# Designing a nanobody against Aspergillus terreus profilin

The target is profilin from Aspergillus terreus: MGAHSAVWQAAIASHDLSGVEASSAGFTLSPQELSGIAAVYQDPTSGFTNGLTIGGEKFVAIKADDRSIYGKKGKEGIVVVKAKSCVMIAHHGESVQTTNAATVVENLVDYINKYS

The starting nanobody, numbered sequentially along its chain: QVQLVESGGGSVQAGGSLRLSCAASGNISSIQSMGWFRQGPGKEREGVASIRTGDGSTYYTDSVKGRFTISQDNAKNTIYLQMNSLKPEDTAMYFCAGANNKFAFIIYRGLFPYWGRGTQVTVSS

In silico complex, binder last:
Amino acid sequence: MGAHSAVWQAAIASHDLSGVEASSAGFTLSPQELSGIAAVYQDPTSGFTNGLTIGGEKFVAIKADDRSIYGKKGKEGIVVVKAKSCVMIAHHGESVQTTNAATVVENLVDYINKYS
Amino acid sequence: QVQLVESGGGSVQAGGSLRLSCAASGNISSIQSMGWFRQGPGKEREGVASIRTGDGSTYYTDSVKGRFTISQDNAKNTIYLQMNSLKPEDTAMYFCAGANNKFAFIIYRGLFPYWGRGTQVTVSS
Repeated sequence: MGAHSAVWQAAIASHDLSGVEASSAGFTLSPQELSGIAAVYQDPTSGFTNGLTIGGEKFVAIKADDRSIYGKKGKEGIVVVKAKSCVMIAHHGESVQTTNAATVVENLVDYINKYS
Repeated sequence: QVQLVESGGGSVQAGGSLRLSCAASGNISSIQSMGWFRQGPGKEREGVASIRTGDGSTYYTDSVKGRFTISQDNAKNTIYLQMNSLKPEDTAMYFCAGANNKFAFIIYRGLFPYWGRGTQVTVSS
């Protein structure tokens, strides 16, 4: 995950988005940012209208449903996917396409659901 | 069919060092990530360090970075955790974990289906 892999940052939050259970180095999510994710799950139009702040940066939602939220800030993006036991939050840098990042995160959530 | 056996725990004074070992056996050909987790008194199990066994990439939680080193000896199917500059806050049961995936950069227990029984580390002030 160092400077060469700054392509990706990720964290695992509790299912109720009350706190962070694990994160990659240097990726910090505030309680306010977690609450913002919860608000988009509650009302997806807020993500399309107001966006989300993740890791101190604002992203505009391009997809939001009961499982997955994808957001963009220029060539950077975020992918948030709800598992049965947790929420995975990922940020990708400019060298990664959001659709590729989404595939990776969706598959990781499927893996978590299978083994936990 | 995967067994992970930790060893090397014990008691040490603050500032001291310990080296943990985890030997893997059984149907281990699919294991692509291994790591160390710990659970302190009254706390949840948390990630400490991980290694991607194929390329040797290592990852650490912030609280141990610079003090702990994870390594592997593939000939022995063993990983190690060298713990230096130990603090009372490092007191915990330490668990070895393994996974049949390469996603070691997040040290999250939900990504690791295989577990050892743990070895106790006690750091006194």

All structures and binding effects here are model predictions, and experiments might show something different.

## I107->N

What follows from I107->N in the binder's CDR3 loop? The design is predicted to bind much more weakly than the starting sequence. I107 only grazes target A22, yet asparagine leaves no reliable pose. Isoleucine may support the loop's shape.

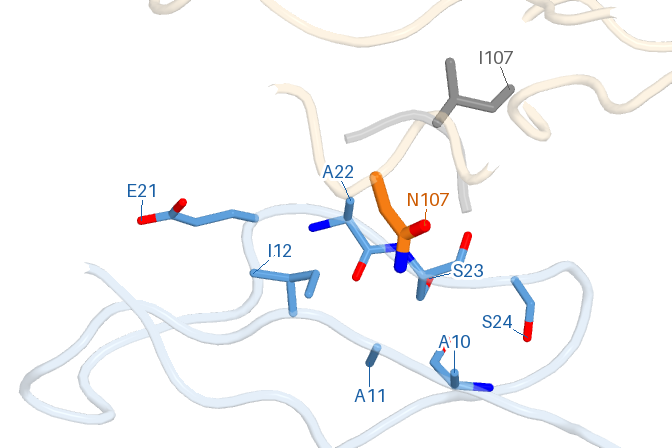
I107->N on the parent's pose near target A10, I12 and A22, with the old side chain gray, the new one orange and target residues blue. These views use one predicted model apiece and draw its polar contacts as dashes; the discussion ignores those that don't recur across predictions.

## L111->N

How does L111->N in CDR3 fare? Predicted binding is far weaker. Binder L111 rests against helical target I112, while the asparagine design has no dependable pose. A polar amide probably suits this hydrophobic spot poorly.

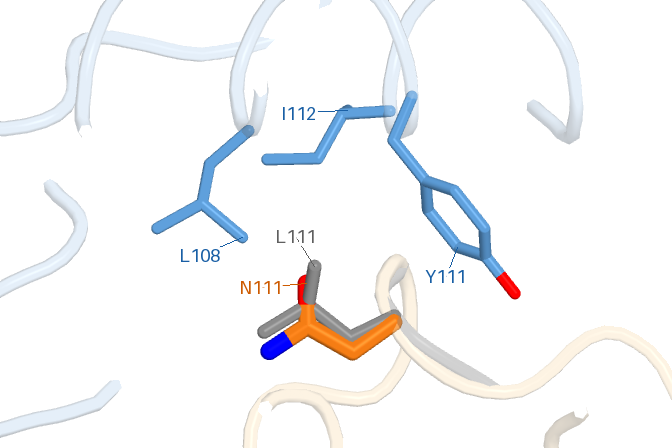
L111->N on the parent's pose, with target L108, Y111 and I112.

## I107->L

What does I107->L do? It is predicted to bind much more weakly. The light touch on target A22 again gives way to an uncertain pose. Since leucine is also hydrophobic, isoleucine's branching near the backbone may be what matters.

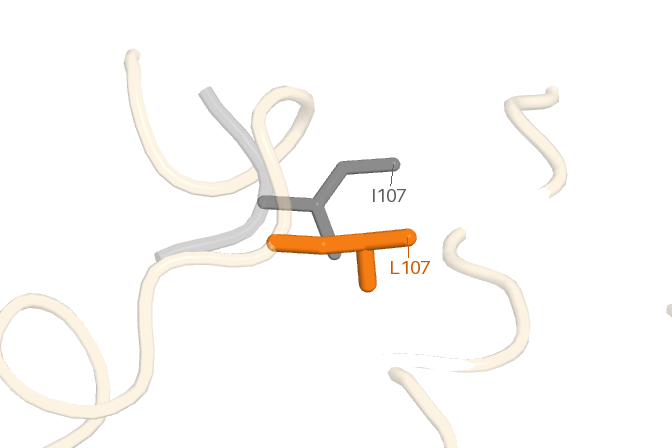
I107->L, with no target residue close enough to draw.

## Y59->G

What is the effect of Y59->G in CDR2? The model predicts weaker binding. Neither residue holds a steady target contact, so contacts offer no explanation. The ring may support the nanobody's own structure.

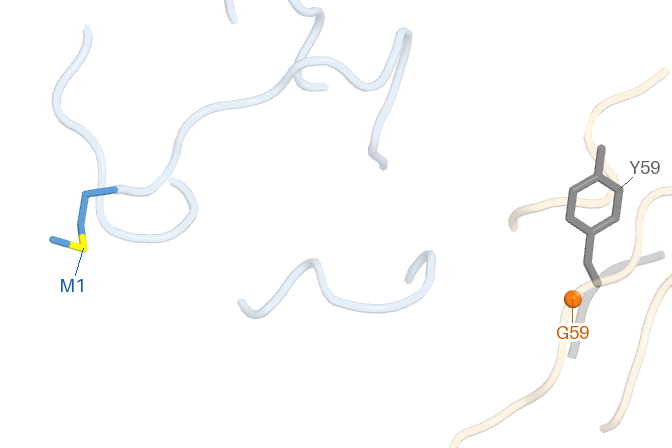
Y59->G beside target M1.

## Y59->F

And Y59->F? Predicted binding is about unchanged, so the starting sequence remains the parent. Phenylalanine also makes no lasting target contact. Together with the glycine design, this suggests that the ring matters and the hydroxyl is dispensable.

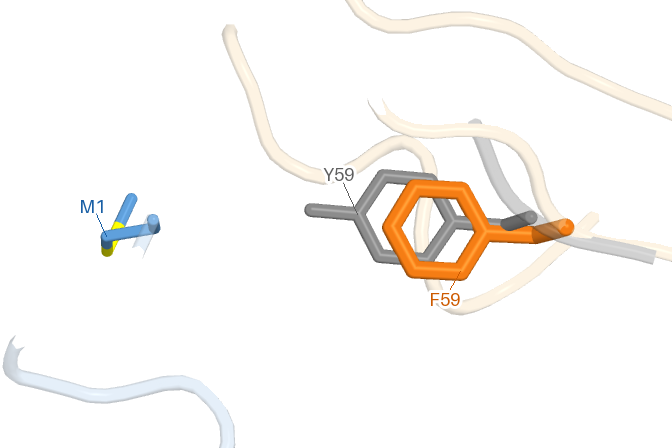
Y59->F beside target M1.

## F105->T

What happens with F105->T in CDR3? This design is predicted to bind far more weakly. F105 lies against target A10 and S24, whereas threonine meets M1, and binder Y108 loses target A22. Threonine is probably too small to fill the ring's place.

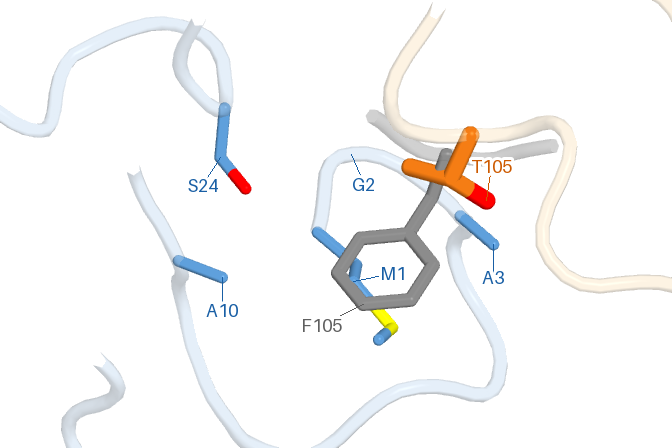
F105->T with target M1, A10 and S24.

## I106->L

How does I106->L in CDR3 compare? It is predicted to bind more weakly. Leucine extends the contact with target A10 to A11, I12, A22 and S23. Binder F103 gains target W8 and binder L111 gains target L108, though binder N100 stops packing against target Y111. Wider contact does not guarantee a better design.

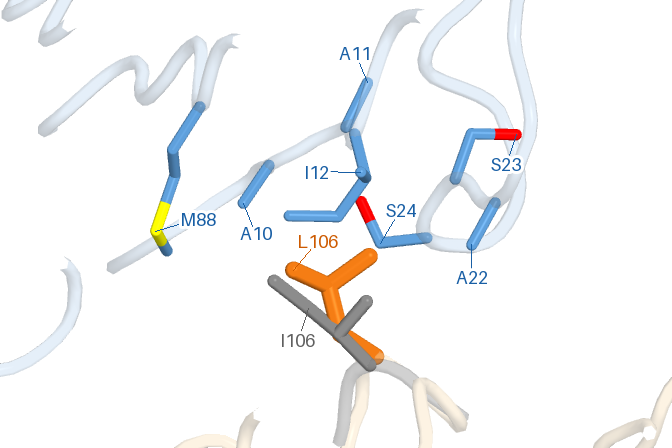
I106->L among target A10, A11, I12, A22 and S23.

## N101->I

What comes of N101->I in CDR3? The design is predicted to bind more tightly and becomes the parent sequence. Asparagine's hydrogen bond to target Y111 is exchanged for packing against target L108 and Y111, and binder L111 gains a backbone hydrogen bond to that tyrosine. This helix face seems to welcome a hydrophobic side chain.

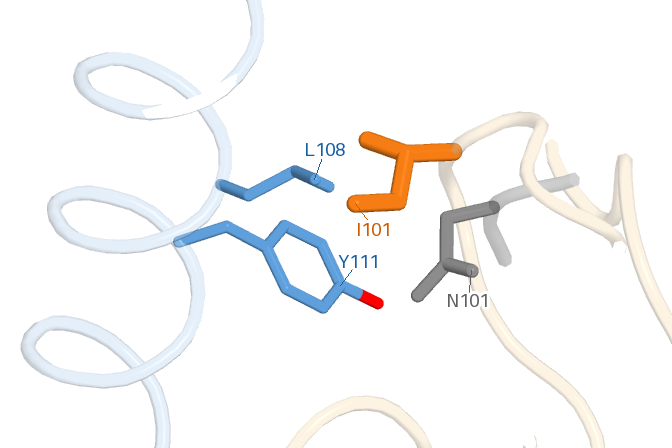
N101->I with target L108 and Y111.

## Y108->M

With I101 in place, what does Y108->M in CDR3 do? Much weaker binding is predicted. Binder Y108 spans target I12, A22, C86 and I112, but methionine yields no trustworthy pose. A flexible chain probably cannot bridge strand, loop and helix as the broad ring does.

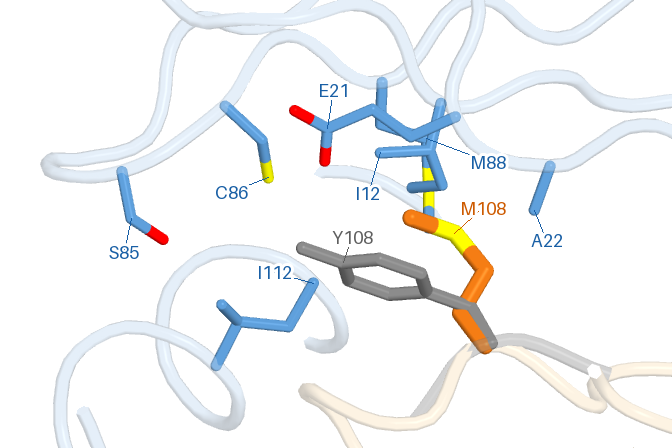
Y108->M on the parent's pose, among target I12, A22, C86 and I112.

## F103->H

How does F103->H in CDR3 turn out? It is predicted to bind more tightly, and the replacement is carried forward. In the parent sequence F103 has no stable contact, while histidine settles against target V104 and L108. Binder F105 and L111 also reach target L108, although L111 loses its backbone hydrogen bond. The smaller ring may fit the helix better.

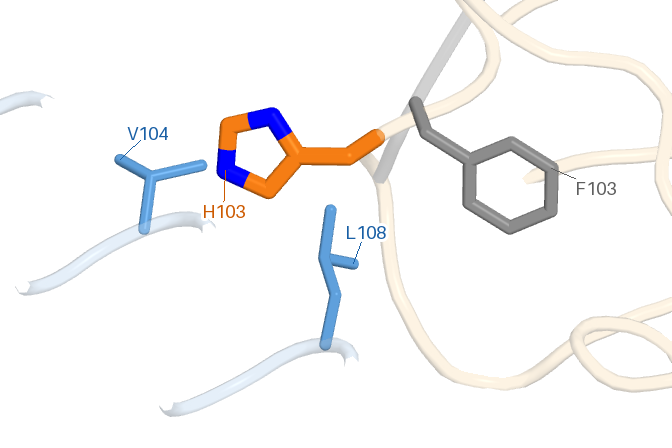
F103->H with target V104 and L108.

## H103->Y

What about H103->Y? Predicted binding is weaker than with histidine. Tyrosine still touches target V104 and L108, but binder N100 loses a hydrogen bond to target Y111 and binder L111 loses target L108. The larger ring may unsettle its neighbors.

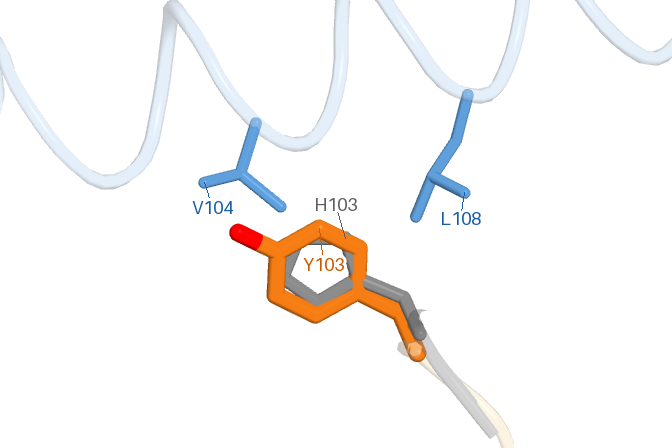
H103->Y with target V104 and L108.

## A99->I

What does A99->I bring to CDR3? The design is predicted to bind far more weakly. Alanine just brushes target Y111, whereas isoleucine meets target A22 in a shifted pose, and binder Y108 leaves target C86. There is probably little room for added bulk.

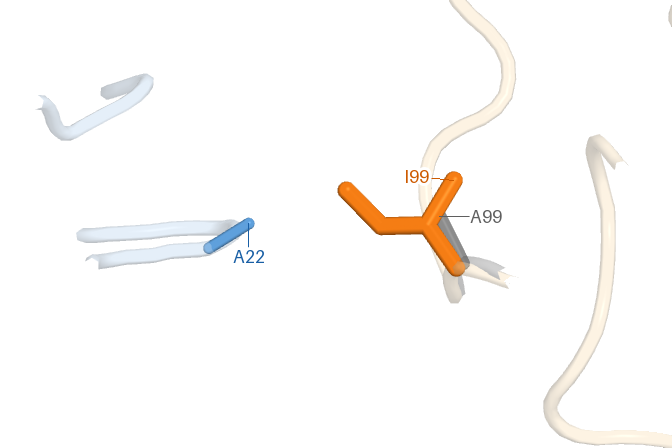
A99->I near target A22, with the parent laid onto the new pose.

## F105->Y

How does F105->Y fare? Binding is predicted to be much weaker. F105 now nestles among target W8, A10, M88 and L108, and tyrosine gives no credible pose. Burying a hydroxyl there is likely costly. With the threonine design, this points to a need for a large, nonpolar side chain.

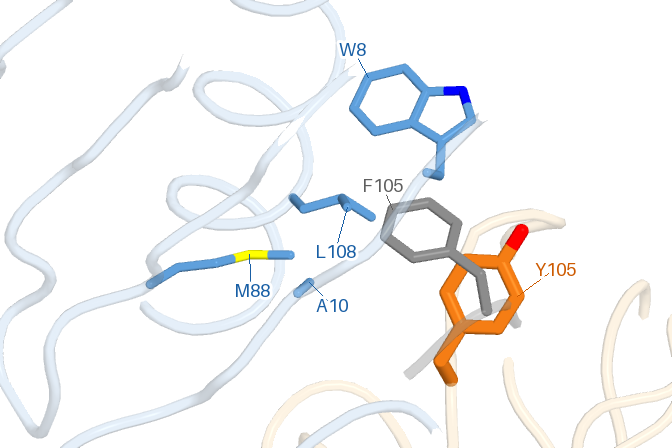
F105->Y on the parent's pose, among target W8, A10, M88 and L108.

## P113->L

What follows from P113->L in CDR3? It is predicted to bind much more weakly. Leucine keeps proline's contacts with target Y111 and Y115, and binder L111 gains packing and a backbone hydrogen bond with target Y111. However, binder L111 loses target L108, binder Y108 loses target C86, and binder N100 loses a hydrogen bond to target Y111. Proline's rigidity may keep the loop aligned.

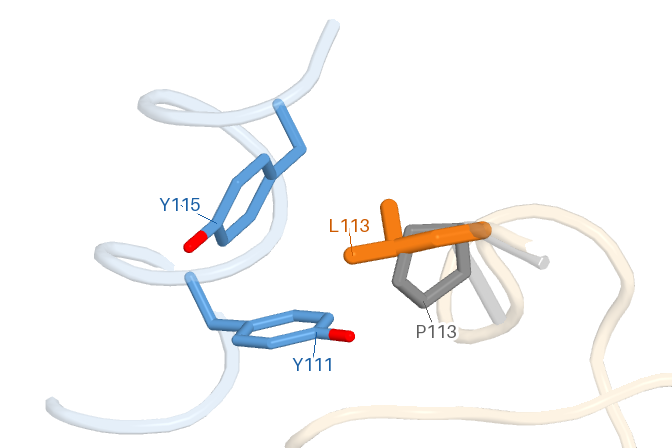
P113->L with target Y111 and Y115.

## P113->D

And P113->D? The prediction is far weaker binding. Proline's packing on both target tyrosines disappears, the pose moves, and binder N100 loses its hold on target Y111. Aspartate probably supplies neither the backbone restraint nor the nonpolar surface.

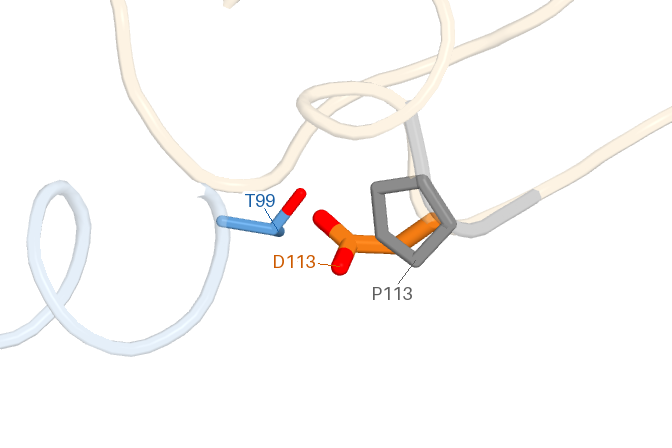
P113->D near target T99, with the parent laid onto the new pose.

## N100->D

What is the effect of N100->D in CDR3? The design is predicted to bind more tightly and becomes the parent sequence. Aspartate retains asparagine's packing and its backbone and side-chain hydrogen bonds with target Y111, while binder A99 now also packs on that ring. A carboxylate may accept the tyrosine's hydrogen bond more strongly.

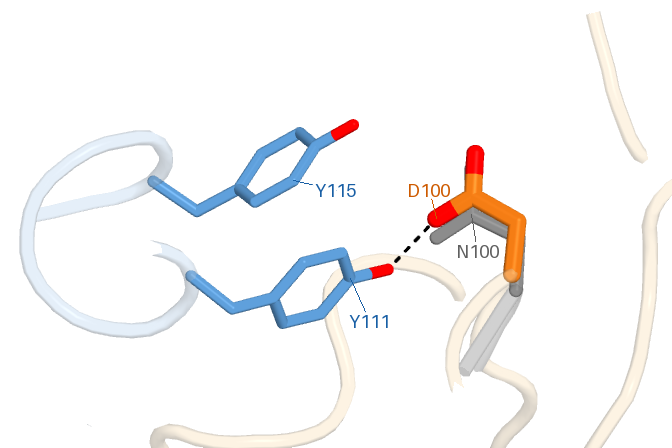
N100->D with target Y111 and Y115.

## Y114->W

What does Y114->W in CDR3 do? Predicted binding stays about the same, and the replacement is not kept. Tyrosine only skims target Y115 and tryptophan makes no consistent contact, so this position seems peripheral.

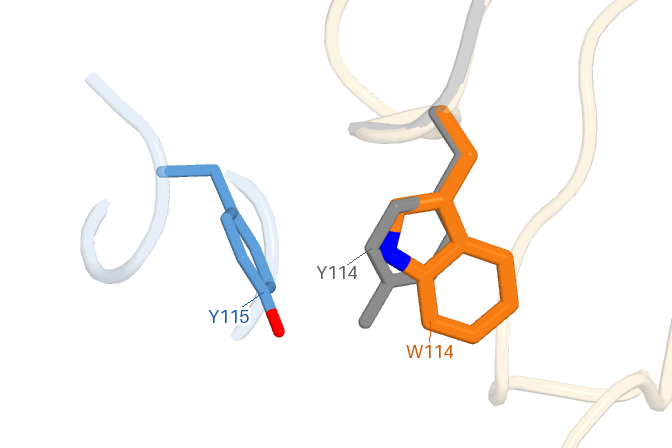
Y114->W beside target Y115.

## P113->S

How does P113->S compare? It is predicted to bind more weakly. Serine still packs on target Y115 and swaps packing on target Y111 for a hydrogen bond. Binder I101 gains target L108, and binder F105 gains a backbone hydrogen bond to target S24. Yet binder A99 loses its packing on target Y111, and binder D100 loses a hydrogen bond to it. Proline's compact, rigid ring again seems the better fit.

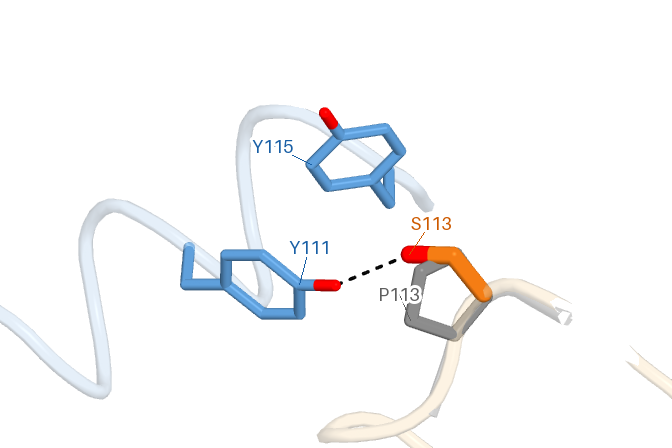
P113->S with target Y111 and Y115.

## What this target wants from a binder

The best design combines N101->I, F103->H and N100->D, and is predicted to bind much more tightly than the start: QVQLVESGGGSVQAGGSLRLSCAASGNISSIQSMGWFRQGPGKEREGVASIRTGDGSTYYTDSVKGRFTISQDNAKNTIYLQMNSLKPEDTAMYFCAGADIKHAFIIYRGLFPYWGRGTQVTVSS

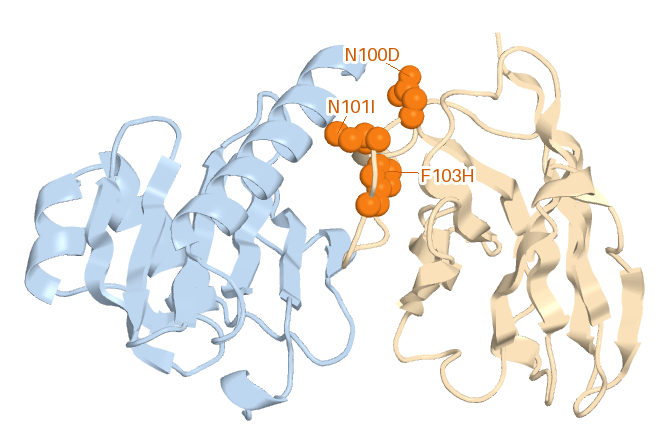
The final complex, with the target pale blue, the binder pale orange and the side chains changed from the start as orange spheres.

CDR3 carries most of the modelled interface, with framework D62 also meeting target A25 and G26. Against the target's helix, the predictions favor a cluster around Y111: small A99, hydrogen-bonding D100, hydrophobic I101 and rigid P113, which also touches target Y115. Binder H103 offers a compact ring to target L108, and binder L111 a nonpolar chain to target L108 and I112.

Toward the strands, the predictions favor phenylalanine at binder 105, against target W8 and A10, and tyrosine at binder 108, across target I12, A22, C86 and I112. They prefer isoleucine at binder 106 and 107, and an aromatic ring at binder 59, although 107 and 59 make little or no contact.

The predictions argue against bulk at binder 99, tyrosine at 103, polar groups at 105, 107 and 111, methionine at 108, and giving up proline at 113. Even swapping isoleucine for leucine can weaken predicted binding.